The target is a PilZ domain-containing protein from Betaproteobacteria.

Target sequence: MPPFDPYHERRGARRLQMGCKARIKSLHTGETHYGECVDLSVDGMAFRSSFVPQHGERLSVIVLAPAVGGLPGKPLEAEVEVRRCNEVKRGLVYEIGTRIIKRKN

Starting binder, a 64-residue minibinder: MSEEEREKKLIKMTVLAYADDPEVRERLKKMGISDEEFKKKLEELAEESLEKLRKFAKKVIGVQ

Computed backbone of the complex, before any changes:
């Protein structure tokens, strides 16, 4: 997980801050992980995180959709199931593809 | 990613976060838009222009 250092992350942060902040809780272990939601559709979500889940792992996620374009931001809560996990940056960043089981709000 | 493309993506994510709001669901129903059509409409408007996407998003969410 890269450190939160605004002076070292200025240029990289622009590219890494393309998604929405996400809190990911494993319903299998109870552990909480942090990352970013990088894709959202009616039936799926993709995240980027250092978390390496198991296929089929159930997750409770909160995604902070930002205030943008004159729209107020809103948290999105959902239970999702892991369908894929692909390496984006070896040992540091994985892309986790999930299926939405249910939206909680 | 361009600034415009990033803003379109963020608007789409924010509008989708409101999709389960009862007032938003009622507005979509009055507009004749199903949940499936809602995603397609967002993508269609994003292809047309950022301004059209913003206008639709504000109408759905109920902001001026």
């Amino acid at each position: 997980m890269p450190p939160f250092d605004p002076y070292h992350e200025r240029r990289g942060a622009r590219r890494l801050q393309m998604g929405c902040k996400a809190r990911i809780k494993s319903l299998h272990t109870g552990e909480t992980h942090y990352g970013e939601c990088v894709d959202l559709s009616v039936d799926g979500m993709a995240f980027r995180s250092s978390f390496v889940p198991q296929h089929g792992e159930r997750l409770s996620v909160i995604v902070l959709a930002p205030a943008v374009g004159g729209l107020p931001g809103k948290p999105l809560e959902a239970e999702v199931e892991v369908r894929r996990c692909n390496e984006v940056k070896r040992g540091l960043v994985y892309e986790i593809g999930t299926r939405i089981i249910k939206r909680k709000n | 990613m361009s600034e415009e493309e990033r803003e379109k993506k963020l608007i789409k994510m924010t509008v989708l976060a409101y999709a389960d709001d009862p007032e938003v669901r009622e507005r979509l129903k009055k507009m004749g838009i199903s949940d499936e059509e809602f995603k397609k409409k967002l993508e269609e408007l994003a292809e047309e222009s950022l301004e059209k996407l913003r206008k639709f998003a504000k109408k759905v969410i109920g902001v001026q």

All structures here are computer models, and their effects on binding are predicted rather than measured.

What does D35E do, given that D35, in the binder's third helix, only grazes the target's V42? The modelled interface deteriorates sharply, and the mutant has no reliable pose. The contacts do not explain why a slightly longer acidic side chain costs so much. The starting design remains the incumbent, the best so far.

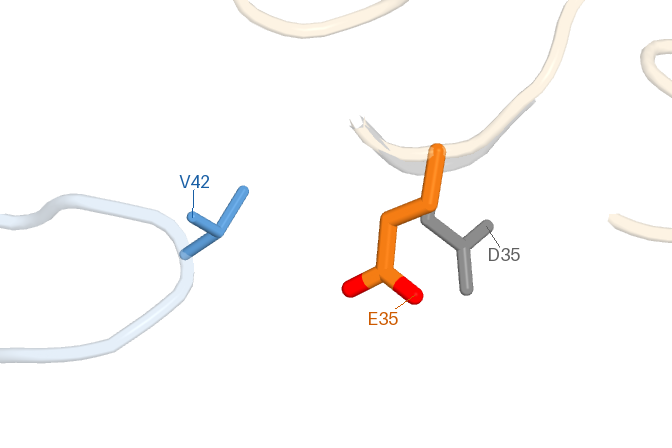
D35E, overlaid on the incumbent's pose near target V42, with the old side chain gray, the new one orange and target residues blue. In every panel, a dashed line is a polar contact in that particular model; only those that persist from model to model count as bonds in the text.

How do E7H, Y18E, D20Y and K39T fare together? In the binder, E7 rests on target V68, Y18 hydrogen-bonds to the backbone of P72 and lies against K74, D20 touches R103 and N105, and K39 touches S41 and V42. The mutant comes out far behind in the prediction and cannot be placed with confidence. No single change can be blamed from this result.

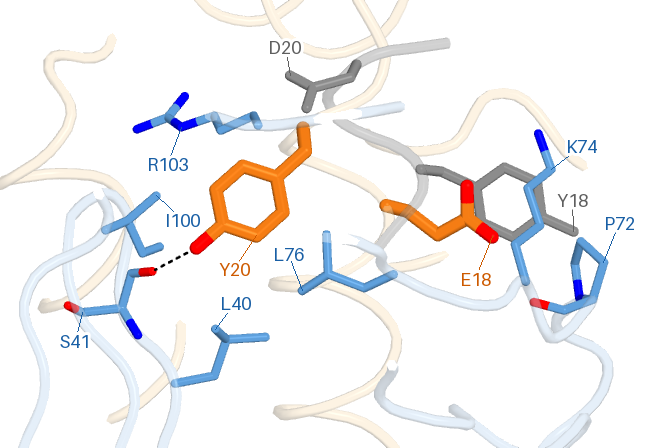
D20Y and Y18E, with target residues including P72, K74 and R103.

What about E7S, which shortens the first-helix residue lying against the target's V68? The modelled interface deteriorates greatly, and no dependable pose emerges. Serine may be too short to cover the valine, and it also favors a helix less than glutamate does.

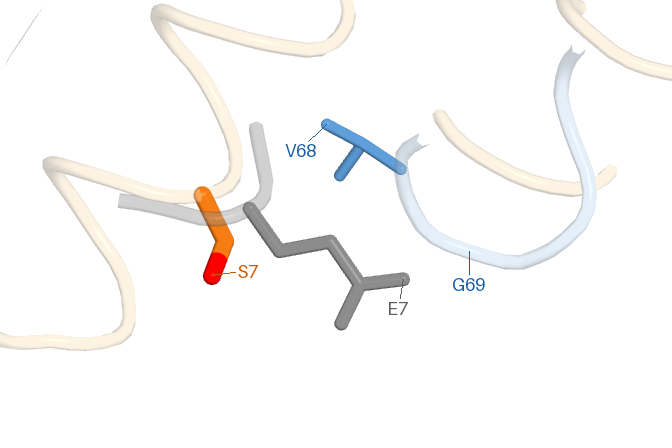
E7S beside target V68 and G69.

What happens with Y18E alone, where the tyrosine bonds to the target's P72 backbone and packs against K74? This mutant falls far behind in the prediction, with no settled pose. An acid might seem a natural partner for lysine, but the ring's flat surface and its ability to donate a hydrogen bond probably matter more.

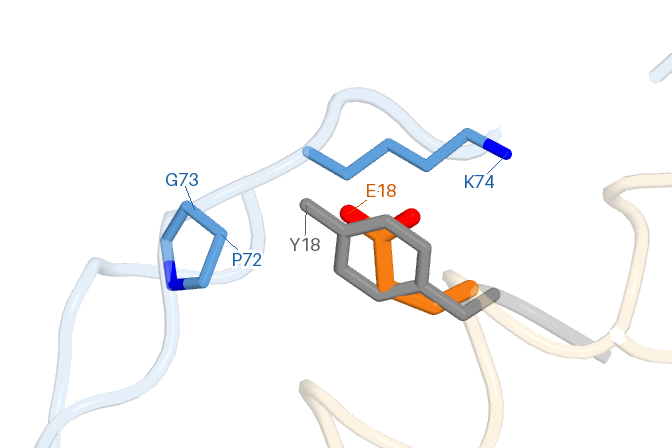
Y18E, overlaid on the incumbent's pose near target P72, G73 and K74.

How does M13Q fare, when the binder's M13 lies against C20, V38 and D39 in the target's strands? The modelled interface deteriorates badly, and the binder's placement becomes uncertain. Glutamine is close to methionine in size, so its polar tip may be what fits this patch poorly.

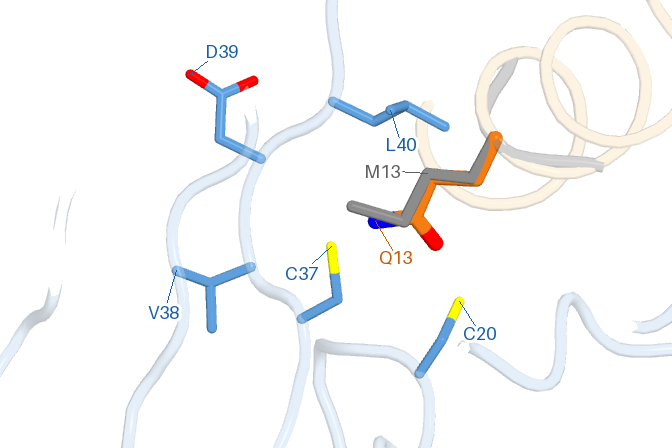
M13Q, overlaid on the incumbent's pose near target C20, V38, D39 and L40.

And M13E, which puts a charge in place of that same methionine? The prediction is about level, and the incumbent stays. However, the binder adopts a different pose, in which E13 has no lasting contact with the target. The tie therefore does not show that the original patch accepts a charge.

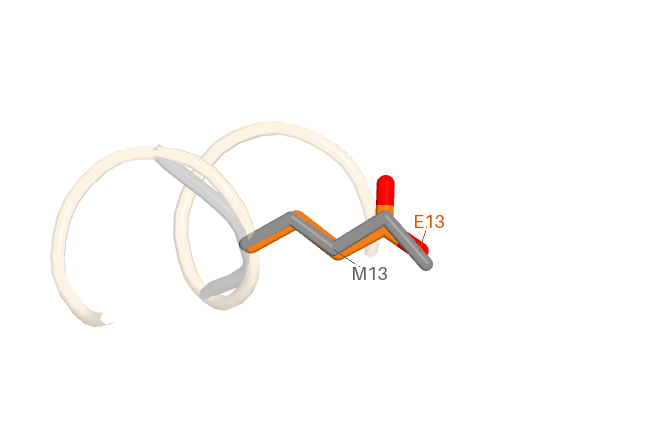
M13E, with the old binder overlaid on the mutant's pose and no target residue near enough to draw.

What does M13F make of the methionine's spot against target C20, V38 and D39? The modelled interface improves, and this mutant becomes the incumbent. F13 keeps C20 and D39 and exchanges V38 for C37 and L40. A broad nonpolar ring probably suits the cysteine and leucine surfaces, which fits with neither polar replacement holding the original pose.

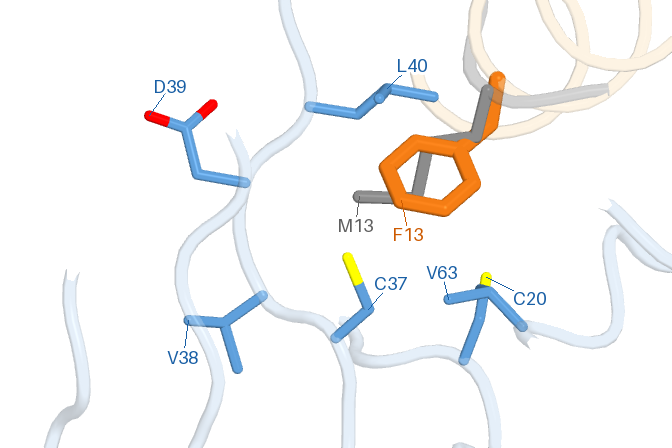
M13F among target C20, C37, V38, D39, L40 and V63.

What follows from combining K12M, T14H, Y18H and D35E? The binder's K12 and D35 have no regular partners in the incumbent. T14 touches target A65 and L71 and bonds to the P66 backbone, while Y18 bonds to the P72 backbone and packs against P72 and K74. The mutant comes out ahead in the prediction, and all four changes are carried forward.

The pose shifts. M12 now lies on target L40, S41 and V42, and E35 forms a salt bridge with R103. Both histidines preserve their predecessors' contacts, and H14 adds V68. The binder's N-terminal end gains packing and backbone hydrogen bonds at target L16 and Q17. In exchange, binder I11 leaves G69, F13 leaves C20, and binder L16 loses its backbone bond to R103. Putting idle positions to use may help, but no one change can take the credit. D35E did poorly alone in the starting design, so its effect seems to depend on context.

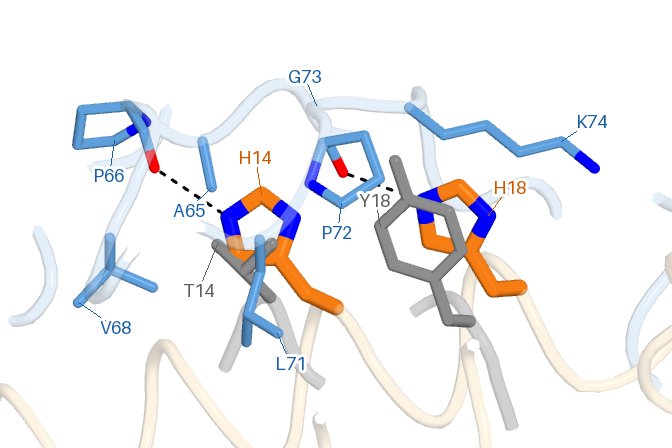
T14H and Y18H along the target loop that includes A65, P66, V68, L71, P72 and K74.

What is the effect of K39D, which reverses the charge of a third-helix lysine that touches target V42 and pairs with D43? The modelled interface deteriorates. D39 keeps V42 and forms a salt bridge with target R103, but the D43 pairing goes, and the binder's D20 and E35 both lose their bridges to R103. The new acid probably competes for an arginine that already has partners.

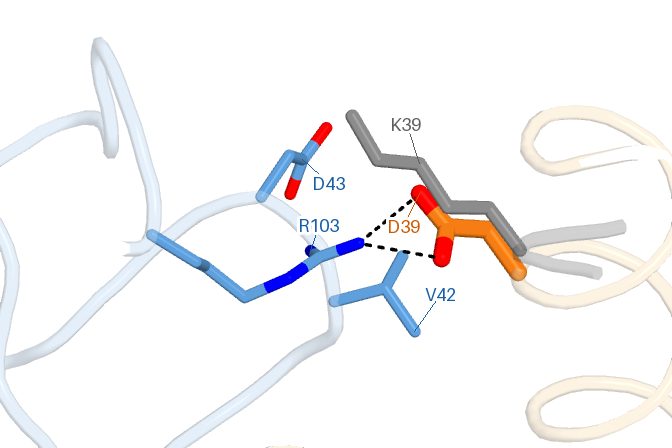
K39D with target V42, D43 and R103.

How do H14Y, D21Y, K39I and E43L work as a set? The binder's H14 bonds to the target's P66 backbone amid A65, V68 and L71, and D21 pairs with K74. K39 and E43 both touch V42, with K39 bridging to target D43 and E43 sitting near that like charge. The mutant lands far behind in the prediction, without a trustworthy pose. Lost salt bridges or crowding at position 14 could be responsible, but the causes cannot be separated.

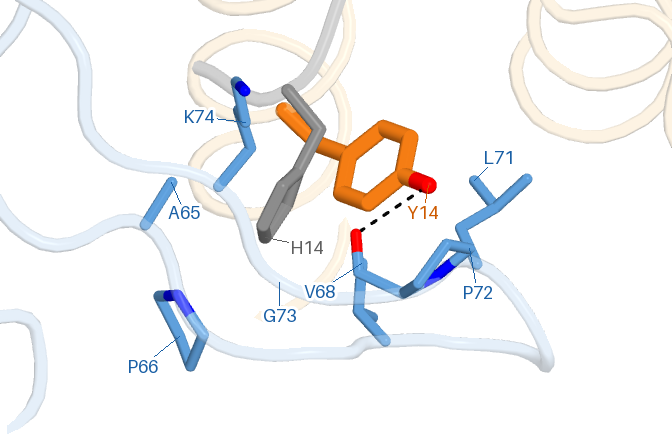
H14Y beside the target loop residues A65, P66, V68 and L71 to K74.

What does D21I do to the binder loop position that forms a salt bridge with target K74? The modelled interface improves, making this the new incumbent. I21 packs against K74, and binder D20 gains packing on R103, although H14 loses L71 and H18 loses its bond to the P72 backbone. Lysine has a long hydrocarbon stem, and covering it may be worth more than an exposed charge pair.

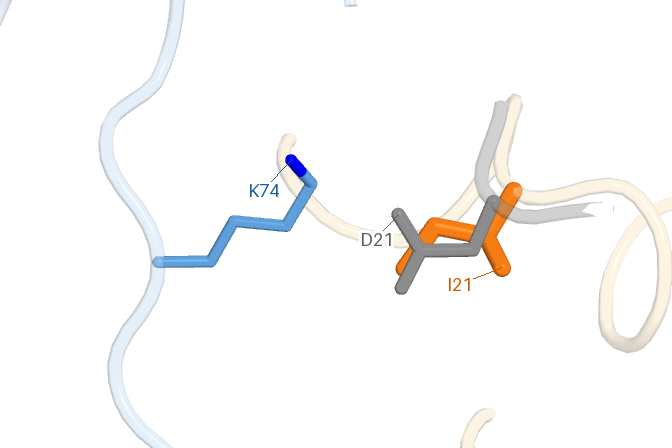
D21I next to target K74.

How about L16E, where the binder's first-helix leucine lies against target L40 and R103? The mutant comes out far behind in the prediction. The binder takes a different pose, with E16 only brushing target Q54 and H55. Despite the nearby arginine, a charge probably cannot replace the nonpolar contact with L40.

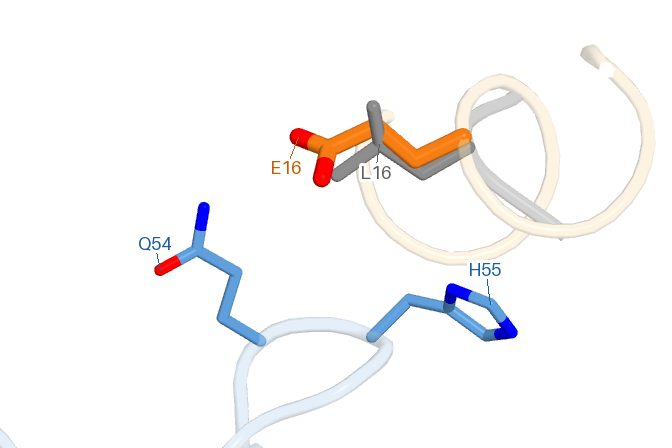
L16E near target Q54 and H55, with the old binder overlaid on the mutant's pose.

What comes of E5R, K9Y, L10F and D20E together? The binder's E5 has no regular contact. K9 touches target M18, pairs with D39 and bonds to the L40 backbone, L10 rests on P66 and V68, and D20 packs and pairs with R103. The modelled interface deteriorates severely.

R5 stays unengaged, Y9 packs on target C20 and L40, F10 adds C20 and A65, and E20 adds K104. Binder L16 regains its backbone bond to R103, but K39 now sits near that positive charge, and M1, R6 and M12 each lose some contact. Giving up the polar interactions of K9 is a plausible cost, though it is not tested alone.

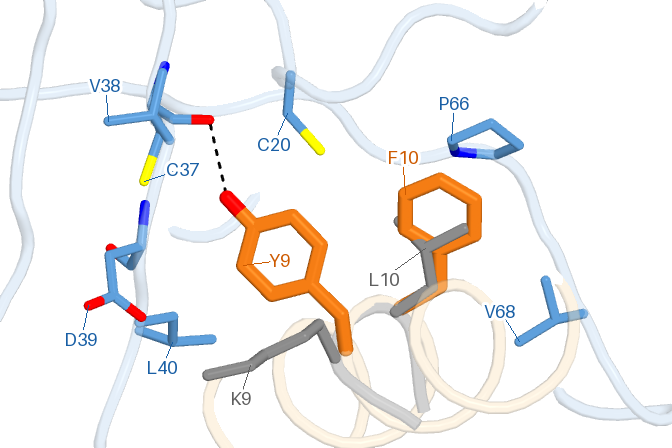
L10F and K9Y, with target residues including C20, D39, L40, P66 and V68.

How does L16Y fare, with a ring replacing the leucine that meets target L40 and R103? It falls well behind in the prediction, a large loss. Y16 keeps both partners and also packs on V42 and bonds to its backbone, while binder H14 regains L71. However, binder M12 and L42 lose their hold on V42. The bulkier side chain may displace neighbors that served this surface better.

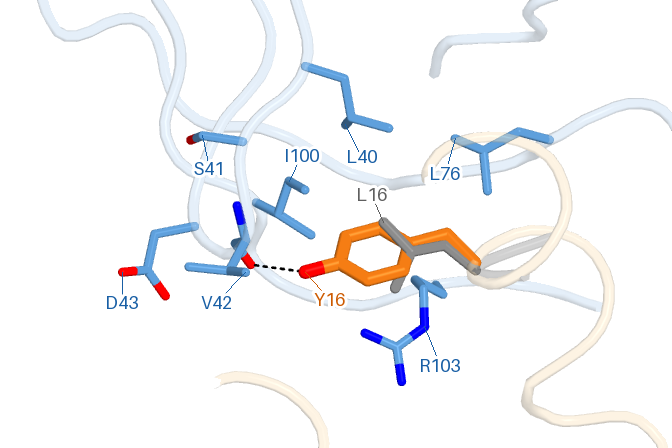
L16Y among target residues including L40, V42 and R103.

What about I11V, which trims a first-helix side chain resting on target L71? The modelled interface holds about steady, and the incumbent keeps I11. V11 still reaches L71, though binder M12 loses L40. The smaller branched side chain appears sufficient here.

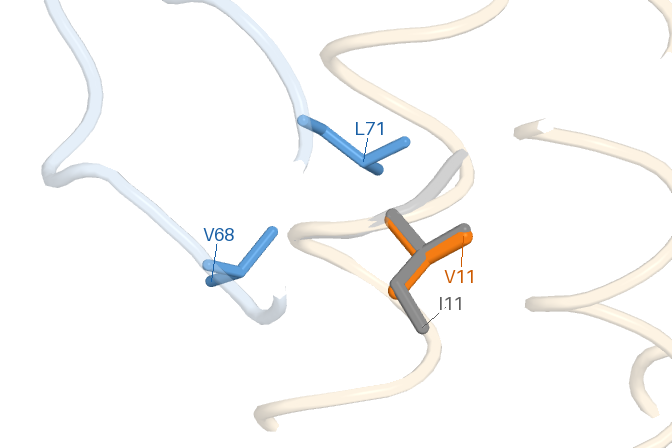
I11V beside target V68 and L71.

What does A19P do at the end of the binder's first helix, where alanine just brushes target R103? The modelled interface deteriorates steeply, leaving no credible pose. Proline restricts the backbone and lacks an amide hydrogen, so it may distort the helix end and the adjoining loop, which carries D20 and I21.

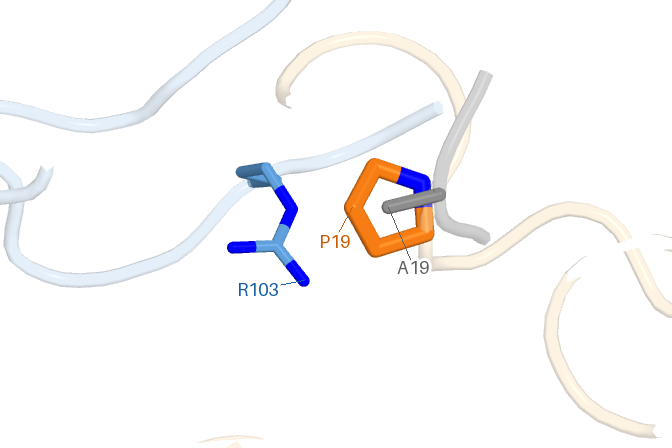
A19P, overlaid on the incumbent's pose near target R103.

How does F13L compare, now that the binder's F13 sits among target M18, L40, V63, A65 and L76? The two are roughly even in the prediction, so F13 stays. L13 touches the same residues, and binder H14 regains L71. This pocket seems to need nonpolar bulk more than an aromatic ring as such.

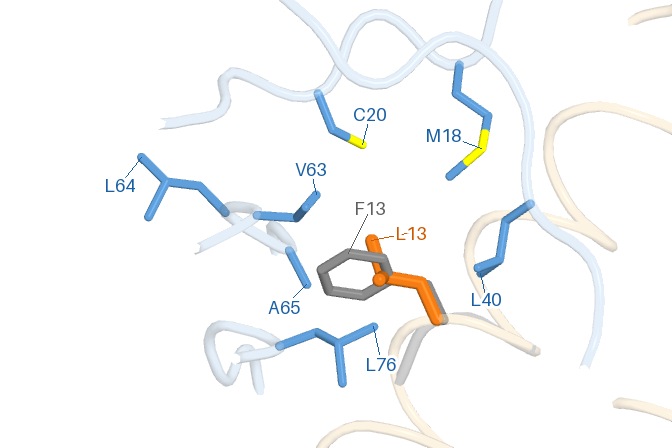
F13L among target residues including M18, L40, V63, A65 and L76.

What happens with L16K, which puts a positive charge in place of the leucine against target L40 and R103? The mutant finishes far behind in the prediction. The pose is different, with K16 hydrogen-bonding to target Q54 and lying against H55. Repulsion from R103 may contribute, but since glutamate and tyrosine also do badly, the likelier lesson is that this site suits a nonpolar side chain of moderate size.

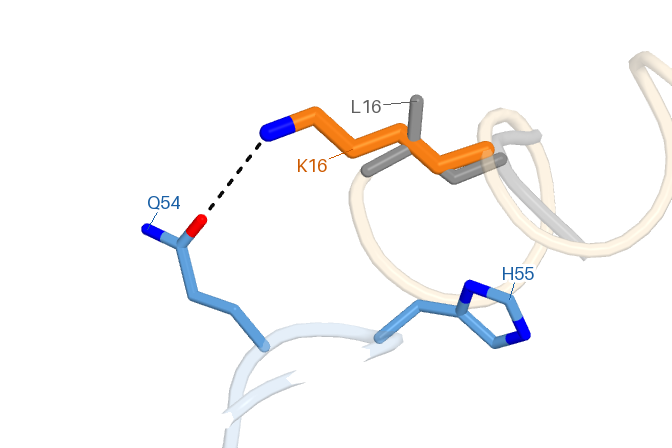
L16K near target Q54 and H55, with the old binder overlaid on the mutant's pose.

The best design overall carries K12M, M13F, T14H, Y18H, D21I and D35E. It comes out far ahead of the starting design in the prediction, and its interface is modelled with confidence.

Its sequence: MSEEEREKKLIMFHVLAHADIPEVRERLKKMGISEEEFKKKLEELAEESLEKLRKFAKKVIGVQ

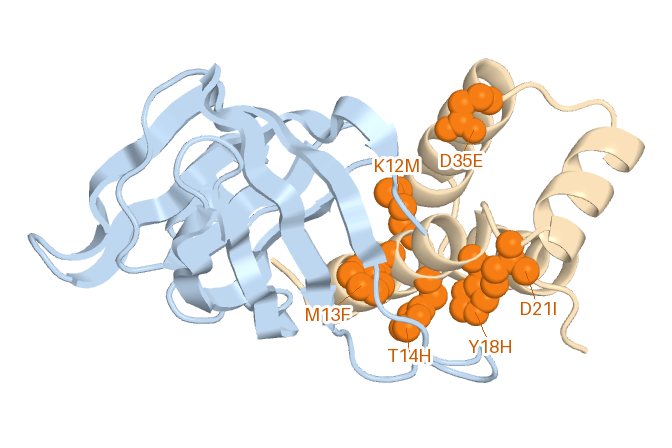
The whole final complex, with the target pale blue, the binder pale orange and the side chains that differ from the start as orange spheres.

The predictions favor a binder whose first helix presents a largely nonpolar face to this target. Position 13 takes phenylalanine or leucine in the pocket of target M18, L40, V63, A65 and L76, and position 16 favors leucine against L40 and R103. Binder M12 covers target L40 to V42, while L10 and isoleucine or valine at 11 meet the loop at P66, V68 and L71. Histidines at 14 and 18 follow that loop, with H14 bonding to its backbone, and isoleucine is preferred to aspartate at 21, against target K74.

Around this core, the favored design pairs binder K9 with target D39, K39 with D43, and D20 and E35 with R103, while M1 and R6 bond to the target's backbone from L16 to M18. The predictions argue against polar side chains at 13, a charge or tyrosine at 16, proline at 19 and aspartate at 39. In the starting design, they also disfavor serine at 7 and glutamate at 18. A new hydrogen bond or salt bridge is not expected to help if it costs neighboring residues their own contacts.